Researcher: The target is shikimate kinase from Hypocreomycetidae, a group of fungi, and the patch the binder covers is mostly helical, greasy in the middle with charged residues around it. The binder is a 66-residue miniprotein.
Target sequence: MPCFVYINGYPDIGKLTIAKELQQLLPSSKIYHNHLLIDPIDALVERSSPGYHEMRTVLRRHVLNEIATSEYTKDTTWIFTDARDASAAGEMGAKDYEAAARKRDVSLISIVLECEIEENIRRATNPARNQSISAKLTDETILRPILDKESIYRFGNVTELVLDVTKLSSEEAALRIEEHVDRLTACP
Starting binder sequence: DRDDDDDDDDEYDEEYERIAELLEEIFELRQSGDDSPDSPRELEKLFKEAARALLEYQERQAEQIQ

Folding the sequences together gives this model.
Amino acid sequence: MPCFVYINGYPDIGKLTIAKELQQLLPSSKIYHNHLLIDPIDALVERSSPGYHEMRTVLRRHVLNEIATSEYTKDTTWIFTDARDASAAGEMGAKDYEAAARKRDVSLISIVLECEIEENIRRATNPARNQSISAKLTDETILRPILDKESIYRFGNVTELVLDVTKLSSEEAALRIEEHVDRLTACP
Amino acid sequence: DRDDDDDDDDEYDEEYERIAELLEEIFELRQSGDDSPDSPRELEKLFKEAARALLEYQERQAEQIQ
């Protein structure tokens, strides 16, 4: 049974790596990878420009509408990654995915990844350990205030999984998420 | 691998350049101040085309993962 899986967490926690592992475990699944949207906009419009954030928001909503209404993807399980805090803007962004799931008439399964702050910083600032292909925030002076001050948005419903990944590999985290998704989609 | 230096970058970027052209047209139409009756419909069409192109491009990138 198709669903939307929304993986939310702080920067550098390993969301995309976990999503790639999860895709290999979930049949007929695809990843929505937000950097493809961001990069062309960044090439055209300065981040400080009026309307930059509106353009990203409007385009995101059109992408989500295509995902929610296309016959091409009606049987696809979509895996999203995001870094939304509990601010009003963060809540708005997260709720766009819930609205898309409702429009497609599928469940949104929210996954909140947690990691102890010092472990998250260690992963982000160790240049020899995690030189993955994704651009990531490696500057502790920028990352630590985010981890210290900002709470990650939670939907707070019974289907939401909060998963501490401090001592899990990306493969172990993906298996835990897949088990959670299977319980929710195999037996209504 | 030195295939990264292959000169077909211009050609493999056609799909990406189309996305960039659509976004540029959107940006120009929003900045023009032309409030003709067709402007909101044209913006909607351009955003839909950009979203479809992004999804198609992203799907091809994801499927090429071994």
What meets what?

Modeller: The binder's second and third helices do the work. On helix 2, Tyr16, Ile19 and Leu23 lie against the target's Pro40, Phe27 meets Val45, and Arg30 forms a salt bridge with Glu54. On helix 3, Phe47, Ala51, Leu54 and Leu55 cover a nonpolar strip running from Leu36 to Ile67, while Arg52 and Glu59 pair with the target's Glu66 and Lys30. All of this, structures and outcomes alike, is computed; no experiment has checked it.

Researcher: The first mutant carries A50K, L54M and Q58N, all on helix 3. Ala50 grazes the target's Leu59, Leu54 sits against Leu36, Leu37 and Leu59, and Gln58 touches Tyr32 and Leu36. Is binding impaired?

Modeller: Yes, severely, by prediction. The binder no longer settles in a trustworthy position, so there are no new contacts to read. Lysine's charge beside greasy Leu59 may contribute, but the edits aren't separated. The working design stays as it was.

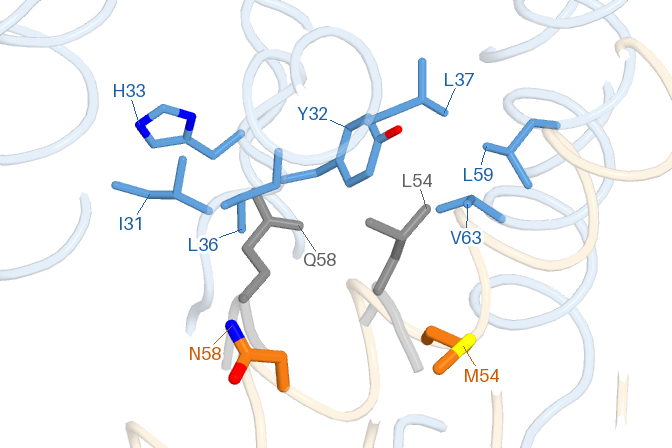
Q58N and L54M laid onto the earlier pose, old side chains gray and new ones orange, near the target's Tyr32, Leu36 and Leu59 in blue. Throughout, dashed lines are the polar contacts of just the one model drawn; some don't hold up in repeat predictions, and the text doesn't count them.

Researcher: Next, A20L and I26V on helix 2, with F47L on helix 3. Ala20 has no steady contact, Ile26 touches the target's Met55, and Phe47 covers Val58, Leu59 and His62. Is this a gain-of-affinity mutant?

Modeller: Yes, predicted affinity improves, and all three edits are carried forward. Leu20 now reaches the target's Pro40 and Ala43, Val26 keeps Met55, and Leu47 keeps Val58 and His62. The pose shifts, and the binder's Glu44 gains a hydrogen bond to His62. The added nonpolar contact from Leu20 is a likely contributor.

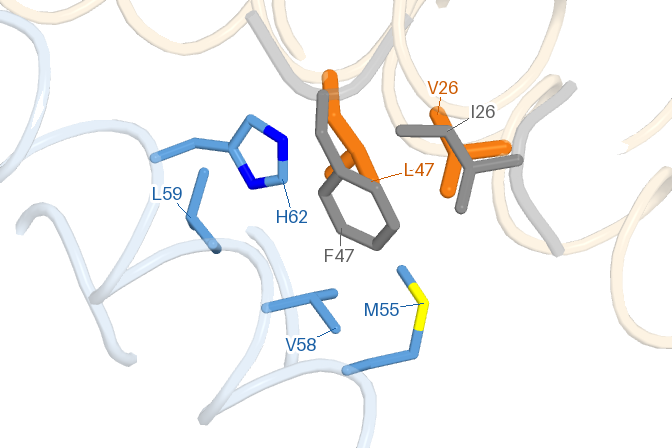
F47L and I26V beside the target's Met55, Val58, Leu59 and His62.

Researcher: Now E44D, R52K and E59M on helix 3. Glu44 hydrogen-bonds to the target's His62, while Arg52 and Glu59 form salt bridges with Glu66 and Lys30. Is this a favourable change for binding?

Modeller: Neutral, as modelled, so the working design stands. Asp44 keeps its hydrogen bond, and Lys52 still touches Glu66 but without the salt bridge. Met59 lies against Lys30, Tyr72, Thr73 and Trp78; that wider contact may offset the lost charge pairing.

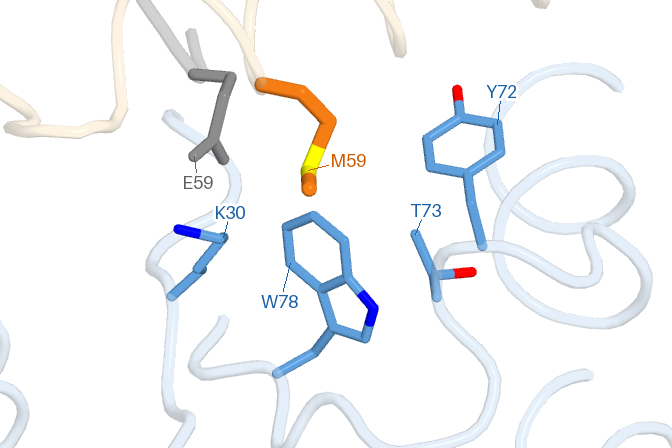
E59M beside the target's Lys30, Tyr72, Thr73 and Trp78.

Researcher: Then F27G on helix 2, with E44Y and L55F on helix 3. Phe27 touches the target's Val45 and Met55, Glu44 bonds to His62, and Leu55 meets Tyr32, Val63, Glu66 and Ile67. Would I regret ordering it, binding-wise?

Modeller: Probably; binding is predicted to get much worse, with no reliable placement left. Glycine has no side chain to fill Phe27's place, which may be part of it, though any of the three could matter. The working design is unchanged.

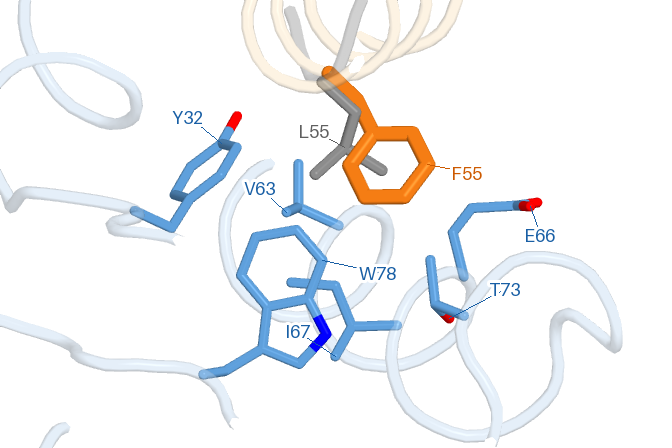
L55F beside the target's Tyr32, Val63, Glu66 and Ile67.

Researcher: Position 27 again, as F27I, together with K48T and A62N on helix 3. Lys48 only grazes the target's His62 and Glu66, and Ala62 has no steady contact. Does this make a weaker binder?

Modeller: No, a stronger one, according to the prediction, and it becomes the working design. Ile27 keeps Val45 and Met55 and adds Leu44. Thr48 stays marginal. Asn62 touches Lys30 and hydrogen-bonds to the backbone of Ile31, a polar contact alanine's side chain couldn't make. The pose also shifts, so credit is shared.

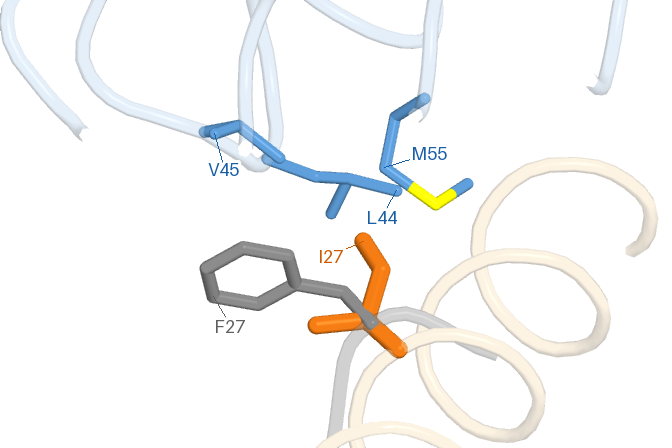
F27I beside the target's Leu44, Val45 and Met55.

Researcher: Next come D6N on helix 1, and L54I and Y57I on helix 3. Asp6 brushes the target's Arg129, Leu54 touches Leu59, and Tyr57 touches Leu36. Does the mutant still hold on as well as before?

Modeller: Yes, just as well, by prediction, so nothing is carried forward. Asn6 loses its touch on Arg129, Ile54 spreads over Leu36, Leu37, Leu59 and Val63, and Ile57 keeps Leu36. The swaps at 54 and 57 keep nonpolar contact, which may explain the tie.

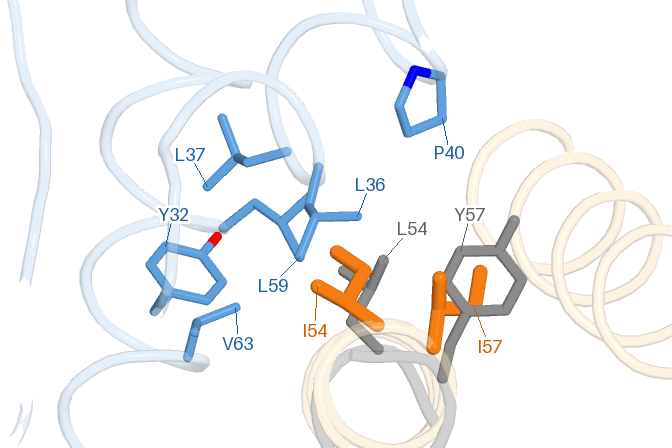
L54I and Y57I beside the target's Leu36, Leu37, Leu59 and Val63.

Researcher: What about D6E, A51M and L55A? Asp6 still grazes the target's Arg129, Ala51 sits on His62 and Val63, and Leu55 meets Tyr32, Val63, Glu66 and Ile67. Is binding impaired?

Modeller: Yes, heavily, in the model, and the binder's position is lost. D6E keeps its charge at the margin, so the larger side chain at 51 or the smaller one at 55 is the likelier culprit; the two can't be told apart. The working design stays.

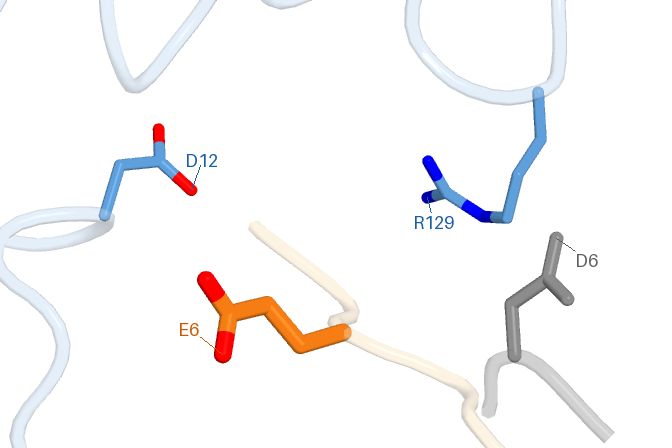
D6E laid onto the earlier pose, near the target's Arg129 and Asp12.

Researcher: Now Y16H on helix 2, with A51L and E59Q on helix 3. Tyr16 rests on the target's Pro40, Ala51 on His62 and Val63, and Glu59 pairs with Lys30. Is this a gain-of-affinity mutant?

Modeller: No, predicted affinity drops sharply, again without a dependable pose. As with A51M, a bulkier residue has replaced Ala51, so crowding there is a reasonable suspicion, not a demonstrated cause. The working design is kept.

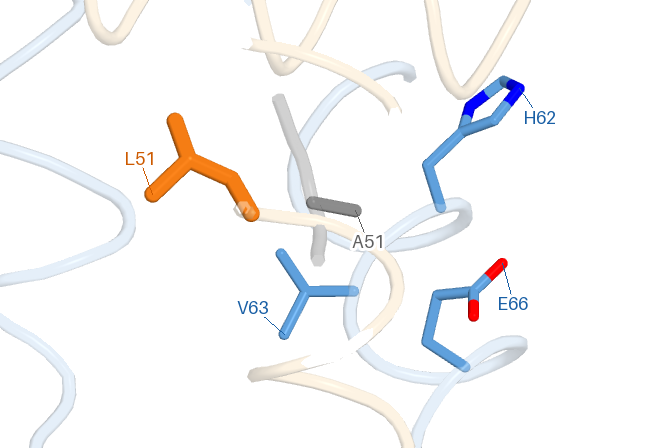
A51L laid onto the earlier pose, near the target's His62, Val63 and Glu66.

Researcher: Then R52K, L54N and Q58A, all on helix 3. Arg52 pairs with the target's Glu66, Leu54 touches Leu59, and Gln58 touches Ile31, Tyr32 and Leu36. Is it a favourable change?

Modeller: Yes, favourable, as predicted, and all three edits join the working design. Lys52 keeps contact with Glu66, and Ala58 keeps Tyr32. Asn54 touches Val63 and hydrogen-bonds to Tyr32 and to the backbone of Leu36. Those polar contacts may help, but the pose also moves, bringing Leu55 to Trp78 and Gln61 into a hydrogen bond with His33.

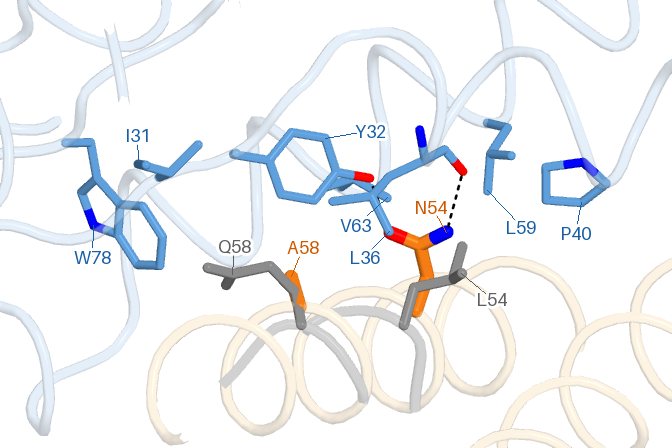
L54N and Q58A beside the target's Tyr32, Leu36, Leu59 and Val63.

Researcher: Next, R18E on helix 2, with L47Y and K52R on helix 3. Arg18 has no steady contact, Leu47 touches the target's Val58 and His62, and Lys52 touches Glu66. Would I regret ordering this one?

Modeller: Not really; binding is predicted to be unchanged, and the working design stays. Glu18 still contacts nothing steadily. Tyr47 covers Met55, Val58, Leu59 and His62, and Arg52 forms a salt bridge with Glu66. The contacts don't explain why these additions bring no gain.

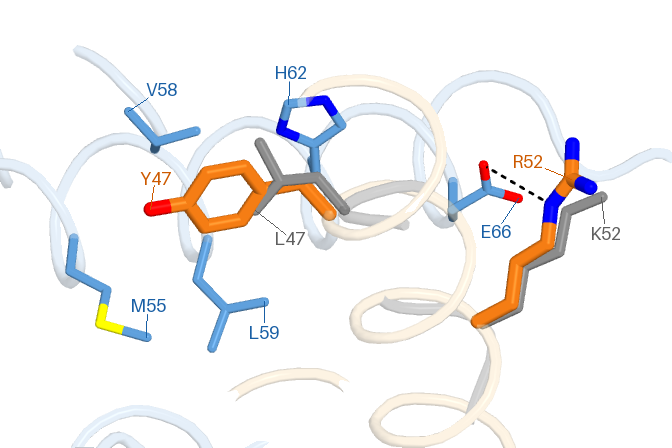
L47Y and K52R beside the target's Met55, Val58, His62 and Glu66.

Researcher: And Y16F, E59Q and I65A? Tyr16 touches the target's Pro40, Glu59 pairs with Lys30, and Ile65, in the closing loop, touches Lys20. Does this make a weaker binder?

Modeller: No, predicted binding is unchanged, and the working design holds. Phe16 keeps Pro40 and adds Asp39. Gln59 trades the salt bridge for a hydrogen bond to Lys30 and also touches Trp78, so polarity without charge may suffice there. Ala65 loses Lys20.

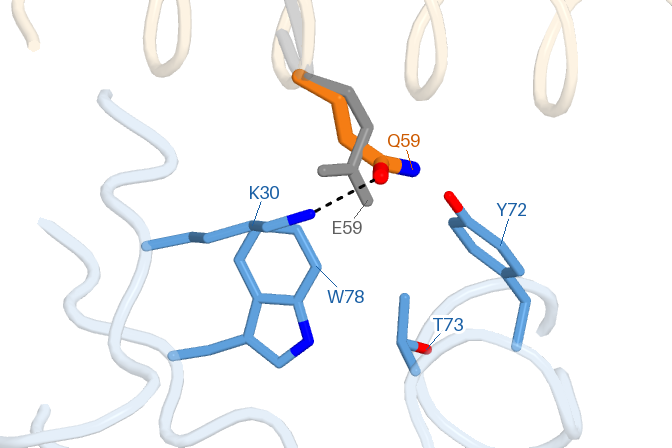
E59Q beside the target's Lys30, Tyr72, Thr73 and Trp78.

Researcher: Now L20K on helix 2, with E44D and K52D on helix 3. Leu20 touches the target's Pro40 and Leu44, Glu44 bonds to His62, and Lys52 touches Glu66. Does the mutant hold on as well as before?

Modeller: No, it is predicted to hold on less well, so the edits are dropped. Lys20 keeps Pro40 but loses Leu44, while Asp44 keeps its hydrogen bond. Asp52 puts a negative charge near negative Glu66, a plausible reason for the loss, though L20K may share it.

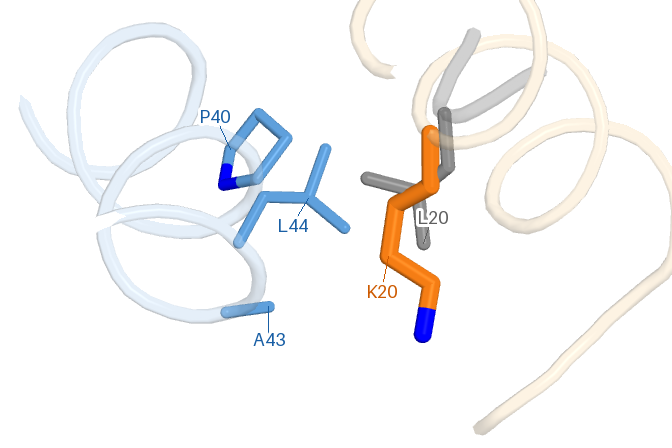
L20K beside the target's Pro40, Ala43 and Leu44.

Researcher: Next, R30Y on helix 2, with Y57L and E59T on helix 3. Arg30 touches the target's Met55 and pairs with Glu54, Tyr57 touches Leu36, and Glu59 pairs with Lys30. Is binding impaired?

Modeller: No, it's preserved in the prediction, and the working design remains. Tyr30 keeps Met55 and replaces the salt bridge with a hydrogen bond to Glu54. Leu57 keeps Leu36, while Thr59 only skims Lys30 and Tyr72. Tyrosine's ability to stay polar and nonpolar at once may suit position 30.

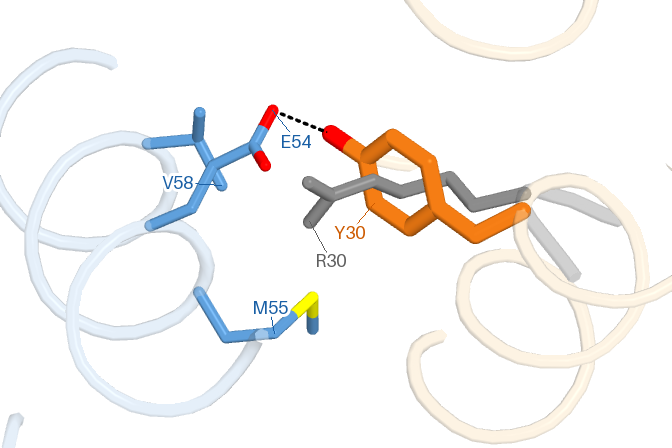
R30Y beside the target's Glu54, Met55 and Val58.

Researcher: Then L20W, E44F and E59W. Leu20 touches the target's Pro40 and Leu44, Glu44 bonds to His62, and Glu59 pairs with Lys30. Is this a gain-of-affinity mutant?

Modeller: No, it greatly reduces predicted affinity, and the binder has no credible resting place. Three large aromatic side chains arrive together, so crowding is possible, but no single edit can be blamed. The working design stays.

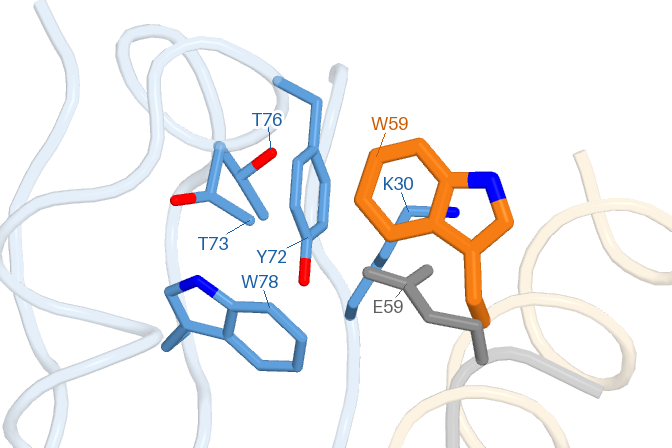
E59W beside the target's Lys30, Tyr72, Thr73 and Trp78.

Researcher: What of L20I, E44L and A58Y? Leu20 and Glu44 have the contacts just described, and Ala58 touches the target's Tyr32. Is it a favourable change?

Modeller: No, strongly unfavourable in the model, with the pose lost once more. L20I is the mildest swap by size and polarity. E44L removes the polar group that bonded to His62, and A58Y adds much bulk; either might be responsible. The working design is untouched.

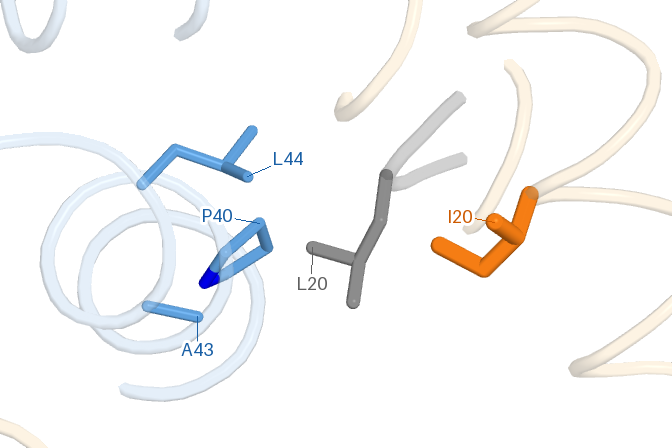
L20I laid onto the earlier pose, near the target's Pro40, Ala43 and Leu44.

Researcher: Now L47Y, Q61Y and N62M, all on helix 3. Leu47 touches the target's Val58 and His62, Gln61 bonds to His33, and Asn62 touches Lys30 and bonds to the backbone of Ile31. Would I regret it?

Modeller: Not really; predicted binding is unchanged, so the working design stays. Tyr47 adds Leu59. Tyr61 gives up its hydrogen bond and meets Leu36 and Ile133, and Met62 gives up its own and meets Leu16 and Ile31. New nonpolar contacts may be compensating for lost polar ones.

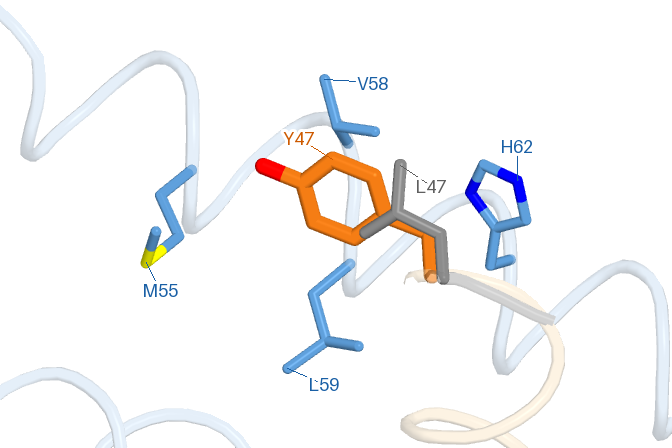
L47Y beside the target's Met55, Val58, Leu59 and His62.

Researcher: And D7N on helix 1, Y16W on helix 2 and I65H in the closing loop? Asp7 has no steady contact, Tyr16 touches the target's Pro40, and Ile65 touches Lys20. Does this make a weaker binder?

Modeller: No, binding is predicted to be unchanged. Asn7 still contacts nothing steadily, Trp16 touches Leu36, Asp39 and Pro40, and His65 keeps Lys20. The wider aromatic contact may be offset by Ile19 losing Pro40 as the pose shifts. These edits aren't carried forward.

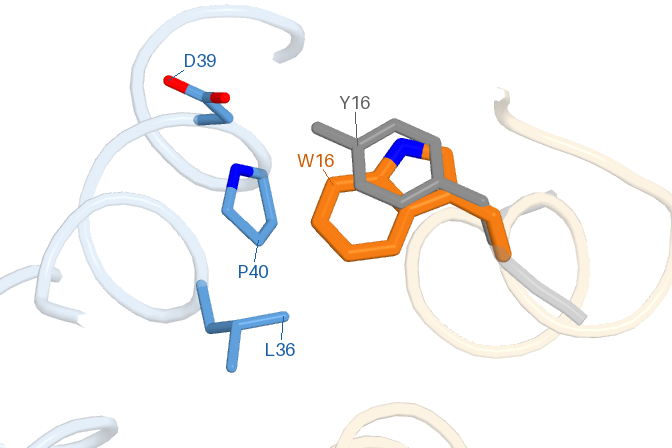
Y16W beside the target's Leu36, Asp39 and Pro40.

Researcher: So which design finishes best?

Modeller: The one carrying A20L, I26V, F27I, F47L, K48T, R52K, L54N, Q58A and A62N. It is predicted to bind far better than the start.
Final binder sequence: DRDDDDDDDDEYDEEYERILELLEEVIELRQSGDDSPDSPRELEKLLTEAAKANLEYAERQNEQIQ

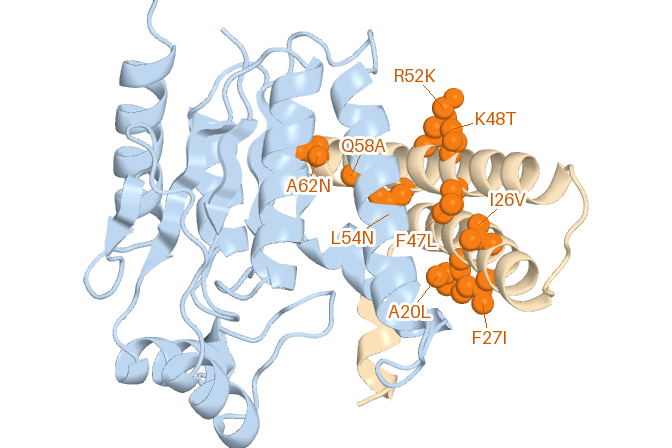
The whole final complex, target pale blue and binder pale orange, with side chains that differ from the start as orange spheres.

Researcher: What does this target want from a binder?

Modeller: On helix 2, the predictions favor nonpolar side chains at 20, 26 and 27, against the target's Pro40, Leu44, Val45 and Met55. Position 16 tolerates Tyr, Phe or Trp. Position 30 accepts Arg or Tyr, both able to bond to Glu54.

On helix 3, Leu or Tyr serves at 47, and Leu or Ile at 57. Ala51 and Leu55 are best left alone: every mutant changing them fails, though always with other edits alongside. At 44, an acidic residue keeps the bond to His62. At 52, Lys and Arg both suit Glu66; avoid a negative charge. Asn is favored at 54 and 62, although Ile at 54 and Met at 62 each appear in a neutral mutant.

Researcher: And where is there freedom, or danger?

Modeller: Position 59 is forgiving: Met, Gln and Thr all appear in neutral mutants, so the salt bridge to Lys30 looks dispensable. Trp there appears only in a failure. Small Ala fits the favored design at 58, while Tyr and Asn there appear only in failures. Be wary of glycine at 27 and of charge at 20. Because edits came in threes, these are leanings, not isolated effects.